Student: The target is a Rad60/SUMO-like domain-containing protein from Paramecium: MSIKEIPIILVCKQKEKTYNVQVNIESSIEDLIIELHPLLQPGNQQQIVLHFGNMILNSKKQFKDYNIVKGSIIDIIIYTHGGIFLN

The starting design is an antibody Fv: VH: QVQLQQSGPGLVKPSQTLSLTCGISGDSVSSTRAYWNWLRQSPSRGLEWLGRTSYQKSWRNDYAVSMKSRITINPDTSRNQFSLQLNSVTPEDTAVYYCARRYIIVIPTDFVNPIVWGRGTLVTVSS VL: QSVLTQPPSASGTPGQRVTISCSGSSSNIEDNSVNWYQQVPGKPPKLLIYYNDNRPSGVSDRFSGSKSGTSASLAISGLQSEDEADYYCEALDDDLQGYVFGGGTKLTVL

Computed backbone of the complex, before any changes:
Amino acid sequence: MSIKEIPIILVCKQKEKTYNVQVNIESSIEDLIIELHPLLQPGNQQQIVLHFGNMILNSKKQFKDYNIVKGSIIDIIIYTHGGIFLN
Amino acid sequence: QVQLQQSGPGLVKPSQTLSLTCGISGDSVSSTRAYWNWLRQSPSRGLEWLGRTSYQKSWRNDYAVSMKSRITINPDTSRNQFSLQLNSVTPEDTAVYYCARRYIIVIPTDFVNPIVWGRGTLVTVSS
Amino acid sequence: QSVLTQPPSASGTPGQRVTISCSGSSSNIEDNSVNWYQQVPGKPPKLLIYYNDNRPSGVSDRFSGSKSGTSASLAISGLQSEDEADYYCEALDDDLQGYVFGGGTKLTVL
Repeated sequence: MSIKEIPIILVCKQKEKTYNVQVNIESSIEDLIIELHPLLQPGNQQQIVLHFGNMILNSKKQFKDYNIVKGSIIDIIIYTHGGIFLN
Repeated sequence: QVQLQQSGPGLVKPSQTLSLTCGISGDSVSSTRAYWNWLRQSPSRGLEWLGRTSYQKSWRNDYAVSMKSRITINPDTSRNQFSLQLNSVTPEDTAVYYCARRYIIVIPTDFVNPIVWGRGTLVTVSS
Repeated sequence: QSVLTQPPSASGTPGQRVTISCSGSSSNIEDNSVNWYQQVPGKPPKLLIYYNDNRPSGVSDRFSGSKSGTSASLAISGLQSEDEADYYCEALDDDLQGYVFGGGTKLTVL
């Protein structure tokens, strides 16, 4: 196992926020979501999800499991659970 | 507020094992958000990172390449602490030893304090 | 023979701007973020700058960091007598697989 960190850019259009973050490529997607939670303060029916292009990042996977490289832009999307018919 | 409390003997004889403990208050050694680090500082070698332990799905230890053959860092969840063992010490291992918590992921904001250091423990290796 | 190279000393008078350089390589400063620490005698290092140019909570905006290529710089504006301390740079080194430090710069406020 090796120590490797890369800079990535997080963009949340809904909150008009951009963050520059260093991540260890062996960190999980969930690790980043946990750190975003107090900053974005999603409501009780909301969930933070990360997108890389058209791909939804699985919270249990690692950054290295995706083609995420230095300078990659990751979209932060705040989803509302339970649409009209799903509640 | 996280606080780190270091303990251990300040005098160690050559060829013996240096053993230090860092107690944690205000956080958990099993936190998935933190690296638990050992470092040292001496006049001749300056600041040196020795290694760390962290918990993400399982415990992982990362050691400086120069130290890998002699170093062990162990978490102790029941006492909420982590230890350093450095085998086969020589006078070149004389230093002030620090423990430190470093957040694994830091998102820059006005209120972040990403690294907390212990007070340091002088360890003298005397022949 | 610290991995990162800093001048051993620097000086200035109150009110001046002082810079402290940190020279590294492609395996550390170029590809990885740089931290800066202040250390007064008898105390542990205190984080001044992380991720090249960010200040942690409680650090004066008189301190700023920058990075270009394989070199980093700490700038201290409005120099004060309390700034007299040792200053260290730090970065992850990909080849050594760990954090590496500069040898430190002793800042004297004249």

How does it sit?

Tutor: Every structure and outcome here is computed, not measured. Numbering is sequential along each chain; H: and L: mark the antibody's heavy and light chains, and target residues have no prefix. In CDR-H3, H:Ile105 and H:Ile107 lie against the helix bearing Asp31, Leu32, Glu35 and Leu39, while H:Arg33 pairs with Glu35. CDR-H2 and CDR-L3 hold the target's N-terminus.

Student: What about H:valine 106 to tyrosine? This CDR-H3 valine only grazes Val21.

Tutor: That is predicted to be severely damaging. No reliable pose emerges, perhaps because the ring is hard to accommodate.

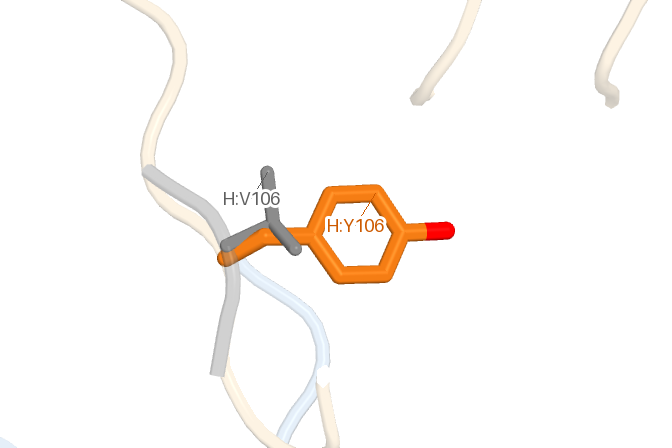
H:valine 106 to tyrosine, with the old side chain gray, the new one orange, and no target residue (otherwise blue) near enough to draw. Throughout, dashed lines are the polar contacts of just the one model drawn; the description keeps to bonds found in a majority of the models.

Student: And H:isoleucine 104 to leucine, in the same loop? The isoleucine brushes Ser27.

Tutor: Also predicted to be very damaging. Leucine skims Gln22, Asn24, Ser27 and Asp31, and L:Gln97 stops packing against Ile3. Other contacts form, though, so the size of the loss is unexplained.

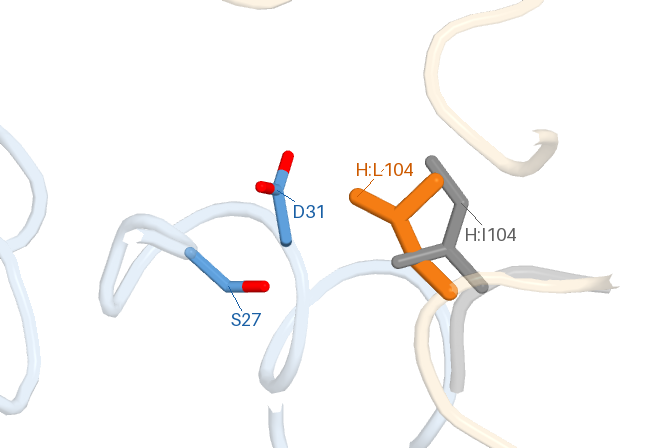
H:isoleucine 104 to leucine, beside Ser27 and Asp31.

Student: H:Ile105 rests on Asp31, Leu32 and Glu35. What does changing H:isoleucine 105 to tryptophan do?

Tutor: The prediction is heavily damaging, with no dependable pose. The space against the helix is probably too tight for an indole.

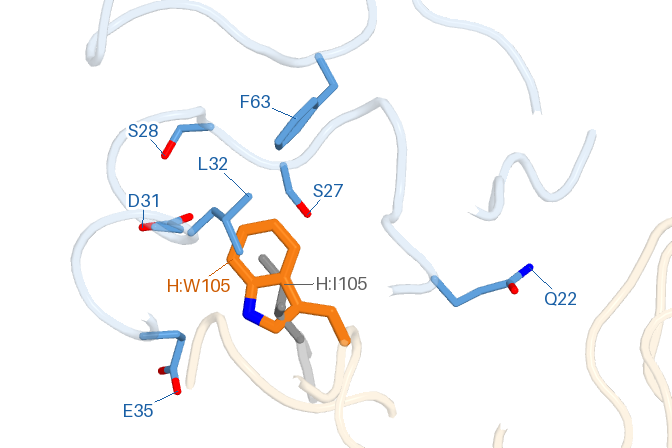
H:isoleucine 105 to tryptophan, with target residues including Asp31, Leu32 and Glu35.

Student: How about H:asparagine 113 to aspartate, a CDR-H3 position with no lasting target contact?

Tutor: It is predicted to be advantageous, and this candidate becomes the template, the best design so far, on which further changes are made. Aspartate makes no lasting contact either, so the contacts leave the gain unexplained.

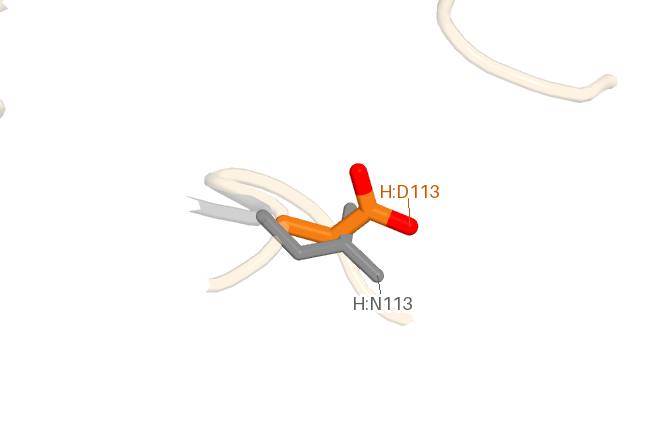
H:asparagine 113 to aspartate, with no target residue near enough to draw.

Student: Back at the residue brushing Ser27, what about H:isoleucine 104 to asparagine?

Tutor: This change is predicted to be advantageous and joins the template. Asparagine hydrogen-bonds to Ser27 and Asp31, and its backbone bonds to Asn24. Nearby, H:Thr32 and H:Arg33 engage Asp31 and H:Tyr35 meets Asn24, although a few contacts lapse, including H:Ile105 with Glu35. A small amide likely suits this polar patch better than either hydrocarbon.

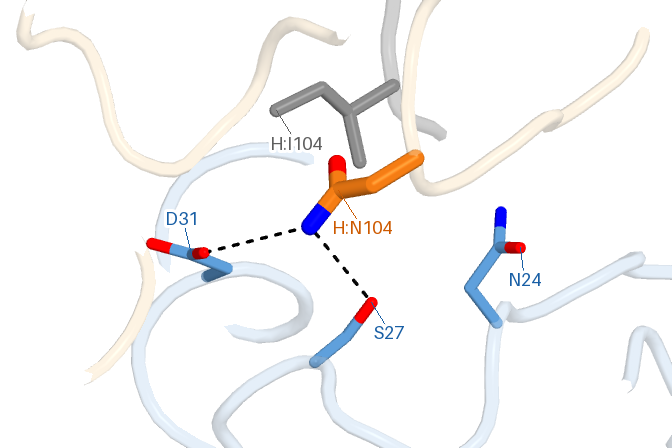
H:isoleucine 104 to asparagine, with Asn24, Ser27 and Asp31.

Student: In CDR-L3, L:Tyr99 lies against Glu5 and hydrogen-bonds to it. What happens with L:tyrosine 99 to leucine?

Tutor: It is expected to be strongly damaging. Leucine holds no steady contact, presumably lacking both the reach and the hydroxyl to engage the carboxylate.

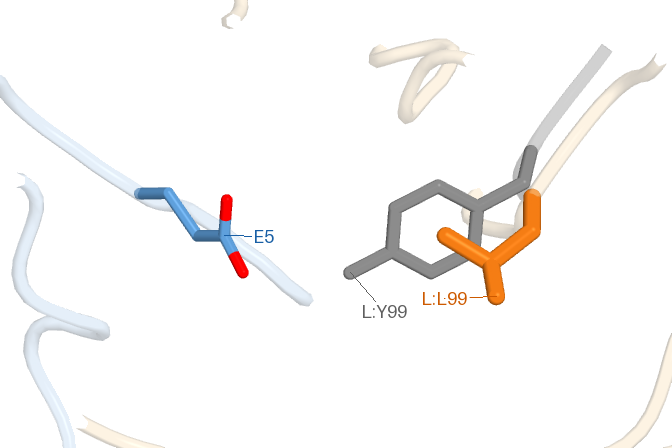
L:tyrosine 99 to leucine, near Glu5.

Student: And H:tyrosine 103 to leucine? That CDR-H3 ring scarcely meets Asn24.

Tutor: Predicted to be tolerated, with no real gain, so the template stays. Leucine has no steady contact, and H:Asn104 loses its bond to Asp31. The ring seems to contribute little.

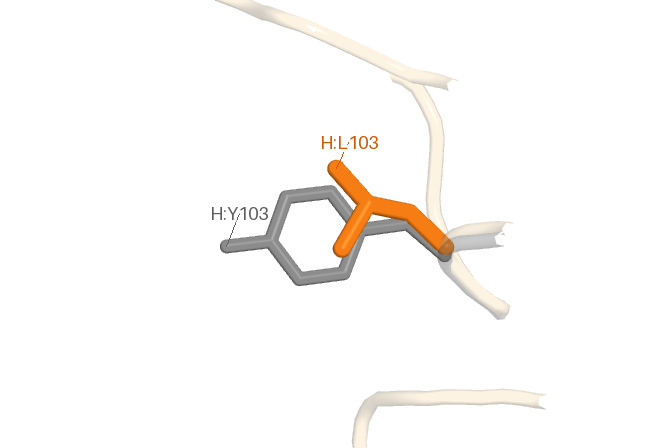
H:tyrosine 103 to leucine, with no target residue in drawing range.

Student: What of L:glutamine 97 to asparagine? The CDR-L3 glutamine sits against Ser2 and Ile3, bonding to the Ile3 backbone.

Tutor: The prediction is neutral, and the change is not kept. Asparagine preserves those contacts, and H:Trp49 now touches Ile3. Either amide apparently reaches.

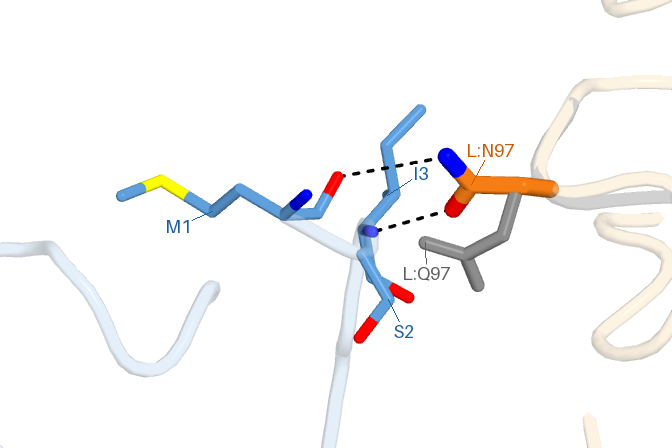
L:glutamine 97 to asparagine, with Met1, Ser2 and Ile3.

Student: In this template, H:Val106 pairs backbone to backbone with Gln22. How does H:valine 106 to threonine fare?

Tutor: It is predicted to be tolerated, leaving the template as it is. The pairing persists, plausibly because threonine shares valine's size and strand-favoring branched shape.

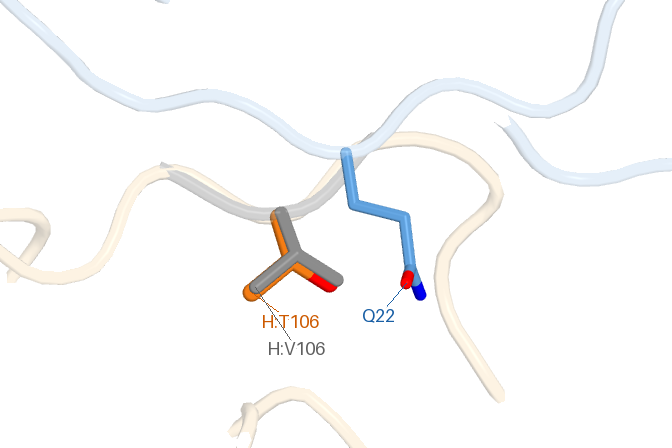
H:valine 106 to threonine, beside Gln22.

Student: Consider L:leucine 92 to tyrosine, where CDR-L3 presses on Ile3 and Glu5.

Tutor: Here the computed effect is very damaging. The pose becomes uncertain, which suggests that the larger ring crowds the target's N-terminal segment.

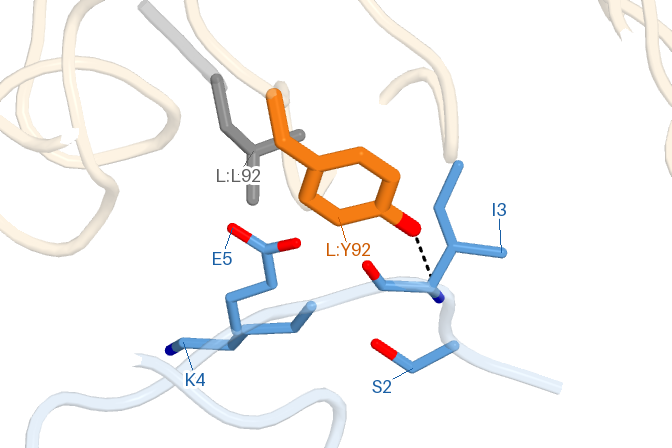
L:leucine 92 to tyrosine, with Ser2, Ile3, Lys4 and Glu5.

Student: What about H:asparagine 104 to tyrosine, at the residue bonding to Asn24, Ser27 and Asp31?

Tutor: It is predicted to be severely damaging, and no credible pose remains. Tyrosine can hydrogen-bond, but its hydroxyl probably sits too far out to replace the compact amide.

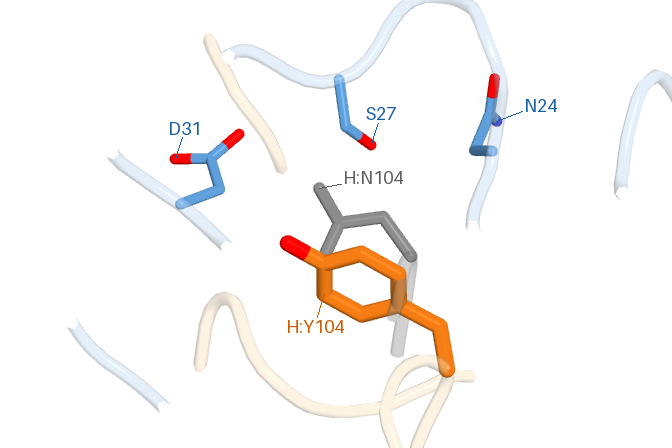
H:asparagine 104 to tyrosine, among Asn24, Ser27 and Asp31.

Student: And H:valine 112 to arginine? This CDR-H3 valine just brushes Glu35.

Tutor: That is predicted to be advantageous, and it enters the template. Arginine forms a salt bridge with Glu35, while H:Arg33 gains contact with Ile34. A long, positive side chain likely makes use of a carboxylate that valine cannot pair with.

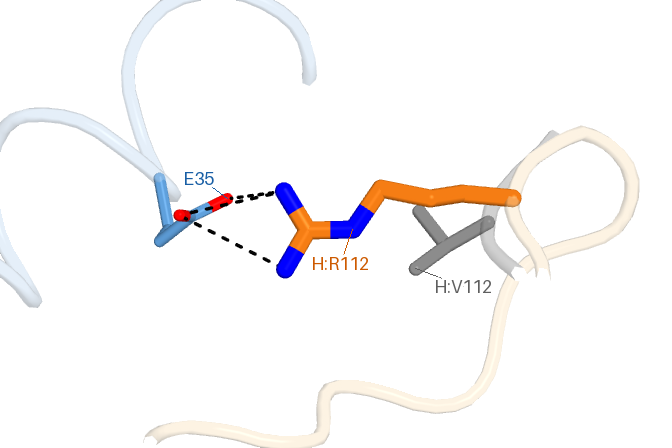
H:valine 112 to arginine, next to Glu35.

Student: On this template, what does L:glutamine 97 to asparagine do? Glutamine still holds Ser2 and Ile3.

Tutor: Again it is predicted to be tolerated, and it is not adopted. Asparagine keeps the contacts and H:Trp49 meets Ile3, while H:Arg60 loses its salt bridge with Glu26. The gain and loss may offset each other.

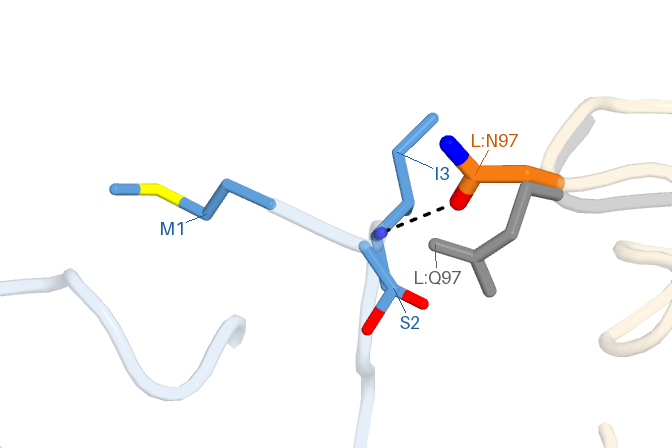
L:glutamine 97 to asparagine, alongside Met1, Ser2 and Ile3.

Student: In CDR-H1, H:Arg33 leans on Asp31 and Ile34 and pairs with Glu35. What about H:arginine 33 to histidine?

Tutor: The computed outcome is neutral, so arginine stays. Histidine only grazes Asp31 and Glu35. Perhaps H:Arg112 makes a second bridge to Glu35 dispensable.

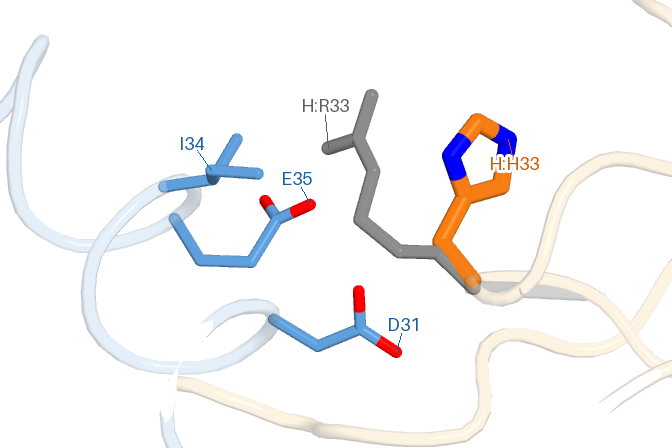
H:arginine 33 to histidine, with Asp31, Ile34 and Glu35.

Student: And H:valine 106 to tryptophan, at the backbone pairing with Gln22?

Tutor: It is predicted to be damaging. The pairing survives, and H:Trp49 and L:Tyr51 gain contacts with Ile3 and Pro7, but L:Asp31 loses its salt bridge to Lys70. Bulk may shift the fit, as both aromatics do poorly here while threonine is accepted.

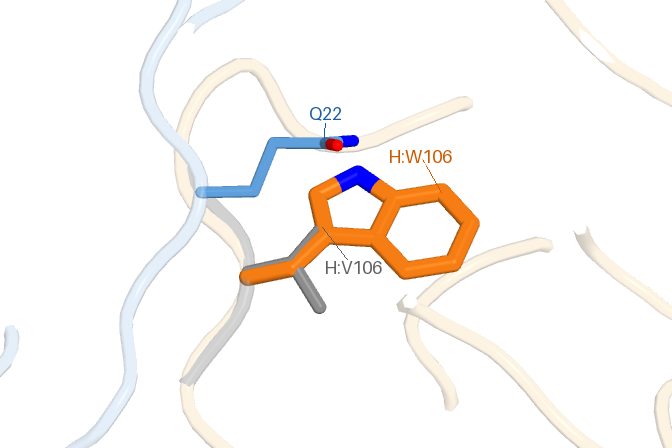
H:valine 106 to tryptophan, beside Gln22.

Student: What about L:serine 33 to glutamate? The CDR-L1 serine hydrogen-bonds to Gln22.

Tutor: This candidate is predicted to be tolerated, without displacing the template. Glutamate only skims Pro7 and Gln22, and the bond from H:Asn104 to Asp31 drops out. Neither lost bond appears essential.

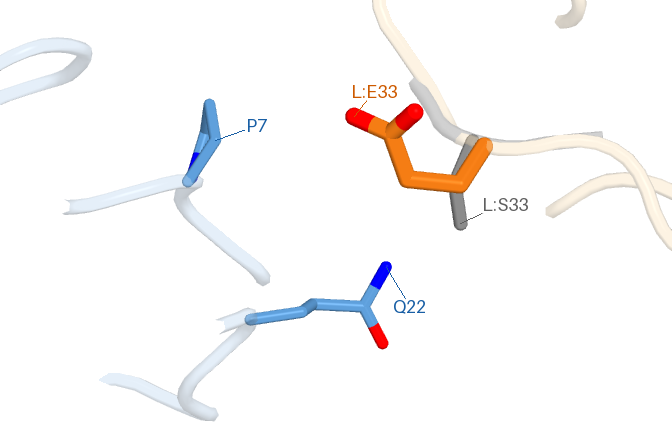
L:serine 33 to glutamate, near Pro7 and Gln22.

Student: Which design comes out best?

Tutor: The one carrying H:Asn104, H:Arg112 and H:Asp113, predicted to be far better than the start, with a confidently modelled interface: VH: QVQLQQSGPGLVKPSQTLSLTCGISGDSVSSTRAYWNWLRQSPSRGLEWLGRTSYQKSWRNDYAVSMKSRITINPDTSRNQFSLQLNSVTPEDTAVYYCARRYNIVIPTDFRDPIVWGRGTLVTVSS VL: QSVLTQPPSASGTPGQRVTISCSGSSSNIEDNSVNWYQQVPGKPPKLLIYYNDNRPSGVSDRFSGSKSGTSASLAISGLQSEDEADYYCEALDDDLQGYVFGGGTKLTVL

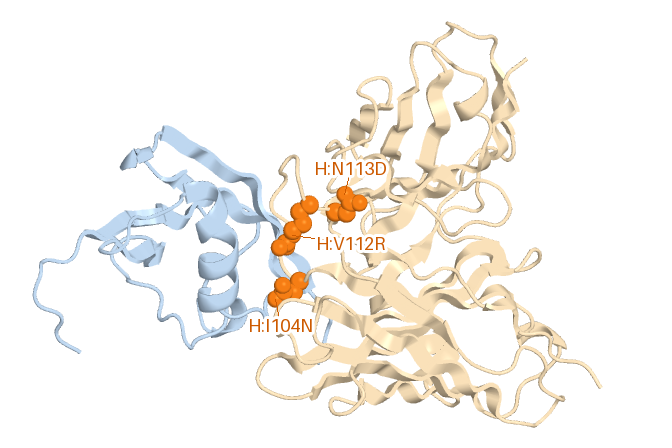
The whole final complex, with the target pale blue, the binder pale orange and the changed side chains as orange spheres.

Student: So what does this target want from a binder?

Tutor: The predictions favor a CDR-H3 whose backbone pairs with Gln22 and Asn24, with a small amide at H:104 for Ser27 and Asp31 and a compact branched residue at H:106. On either side of H:106, isoleucines cover hydrophobic surface: H:Ile105 on Val23 and Leu32, and H:Ile107, never varied, on Tyr19, Val21 and Leu39. Positive charge at H:112 suits Glu35, and aspartate is favored at H:113 for unclear reasons.

At the target's N-terminus, they favor leucine at L:92 against Ile3 and tyrosine at L:99 bonding to Glu5. There is some latitude at H:33, H:103, L:33 and L:97. They argue against large aromatics at H:104, H:105, H:106 and L:92, and against leucine at H:104 or L:99.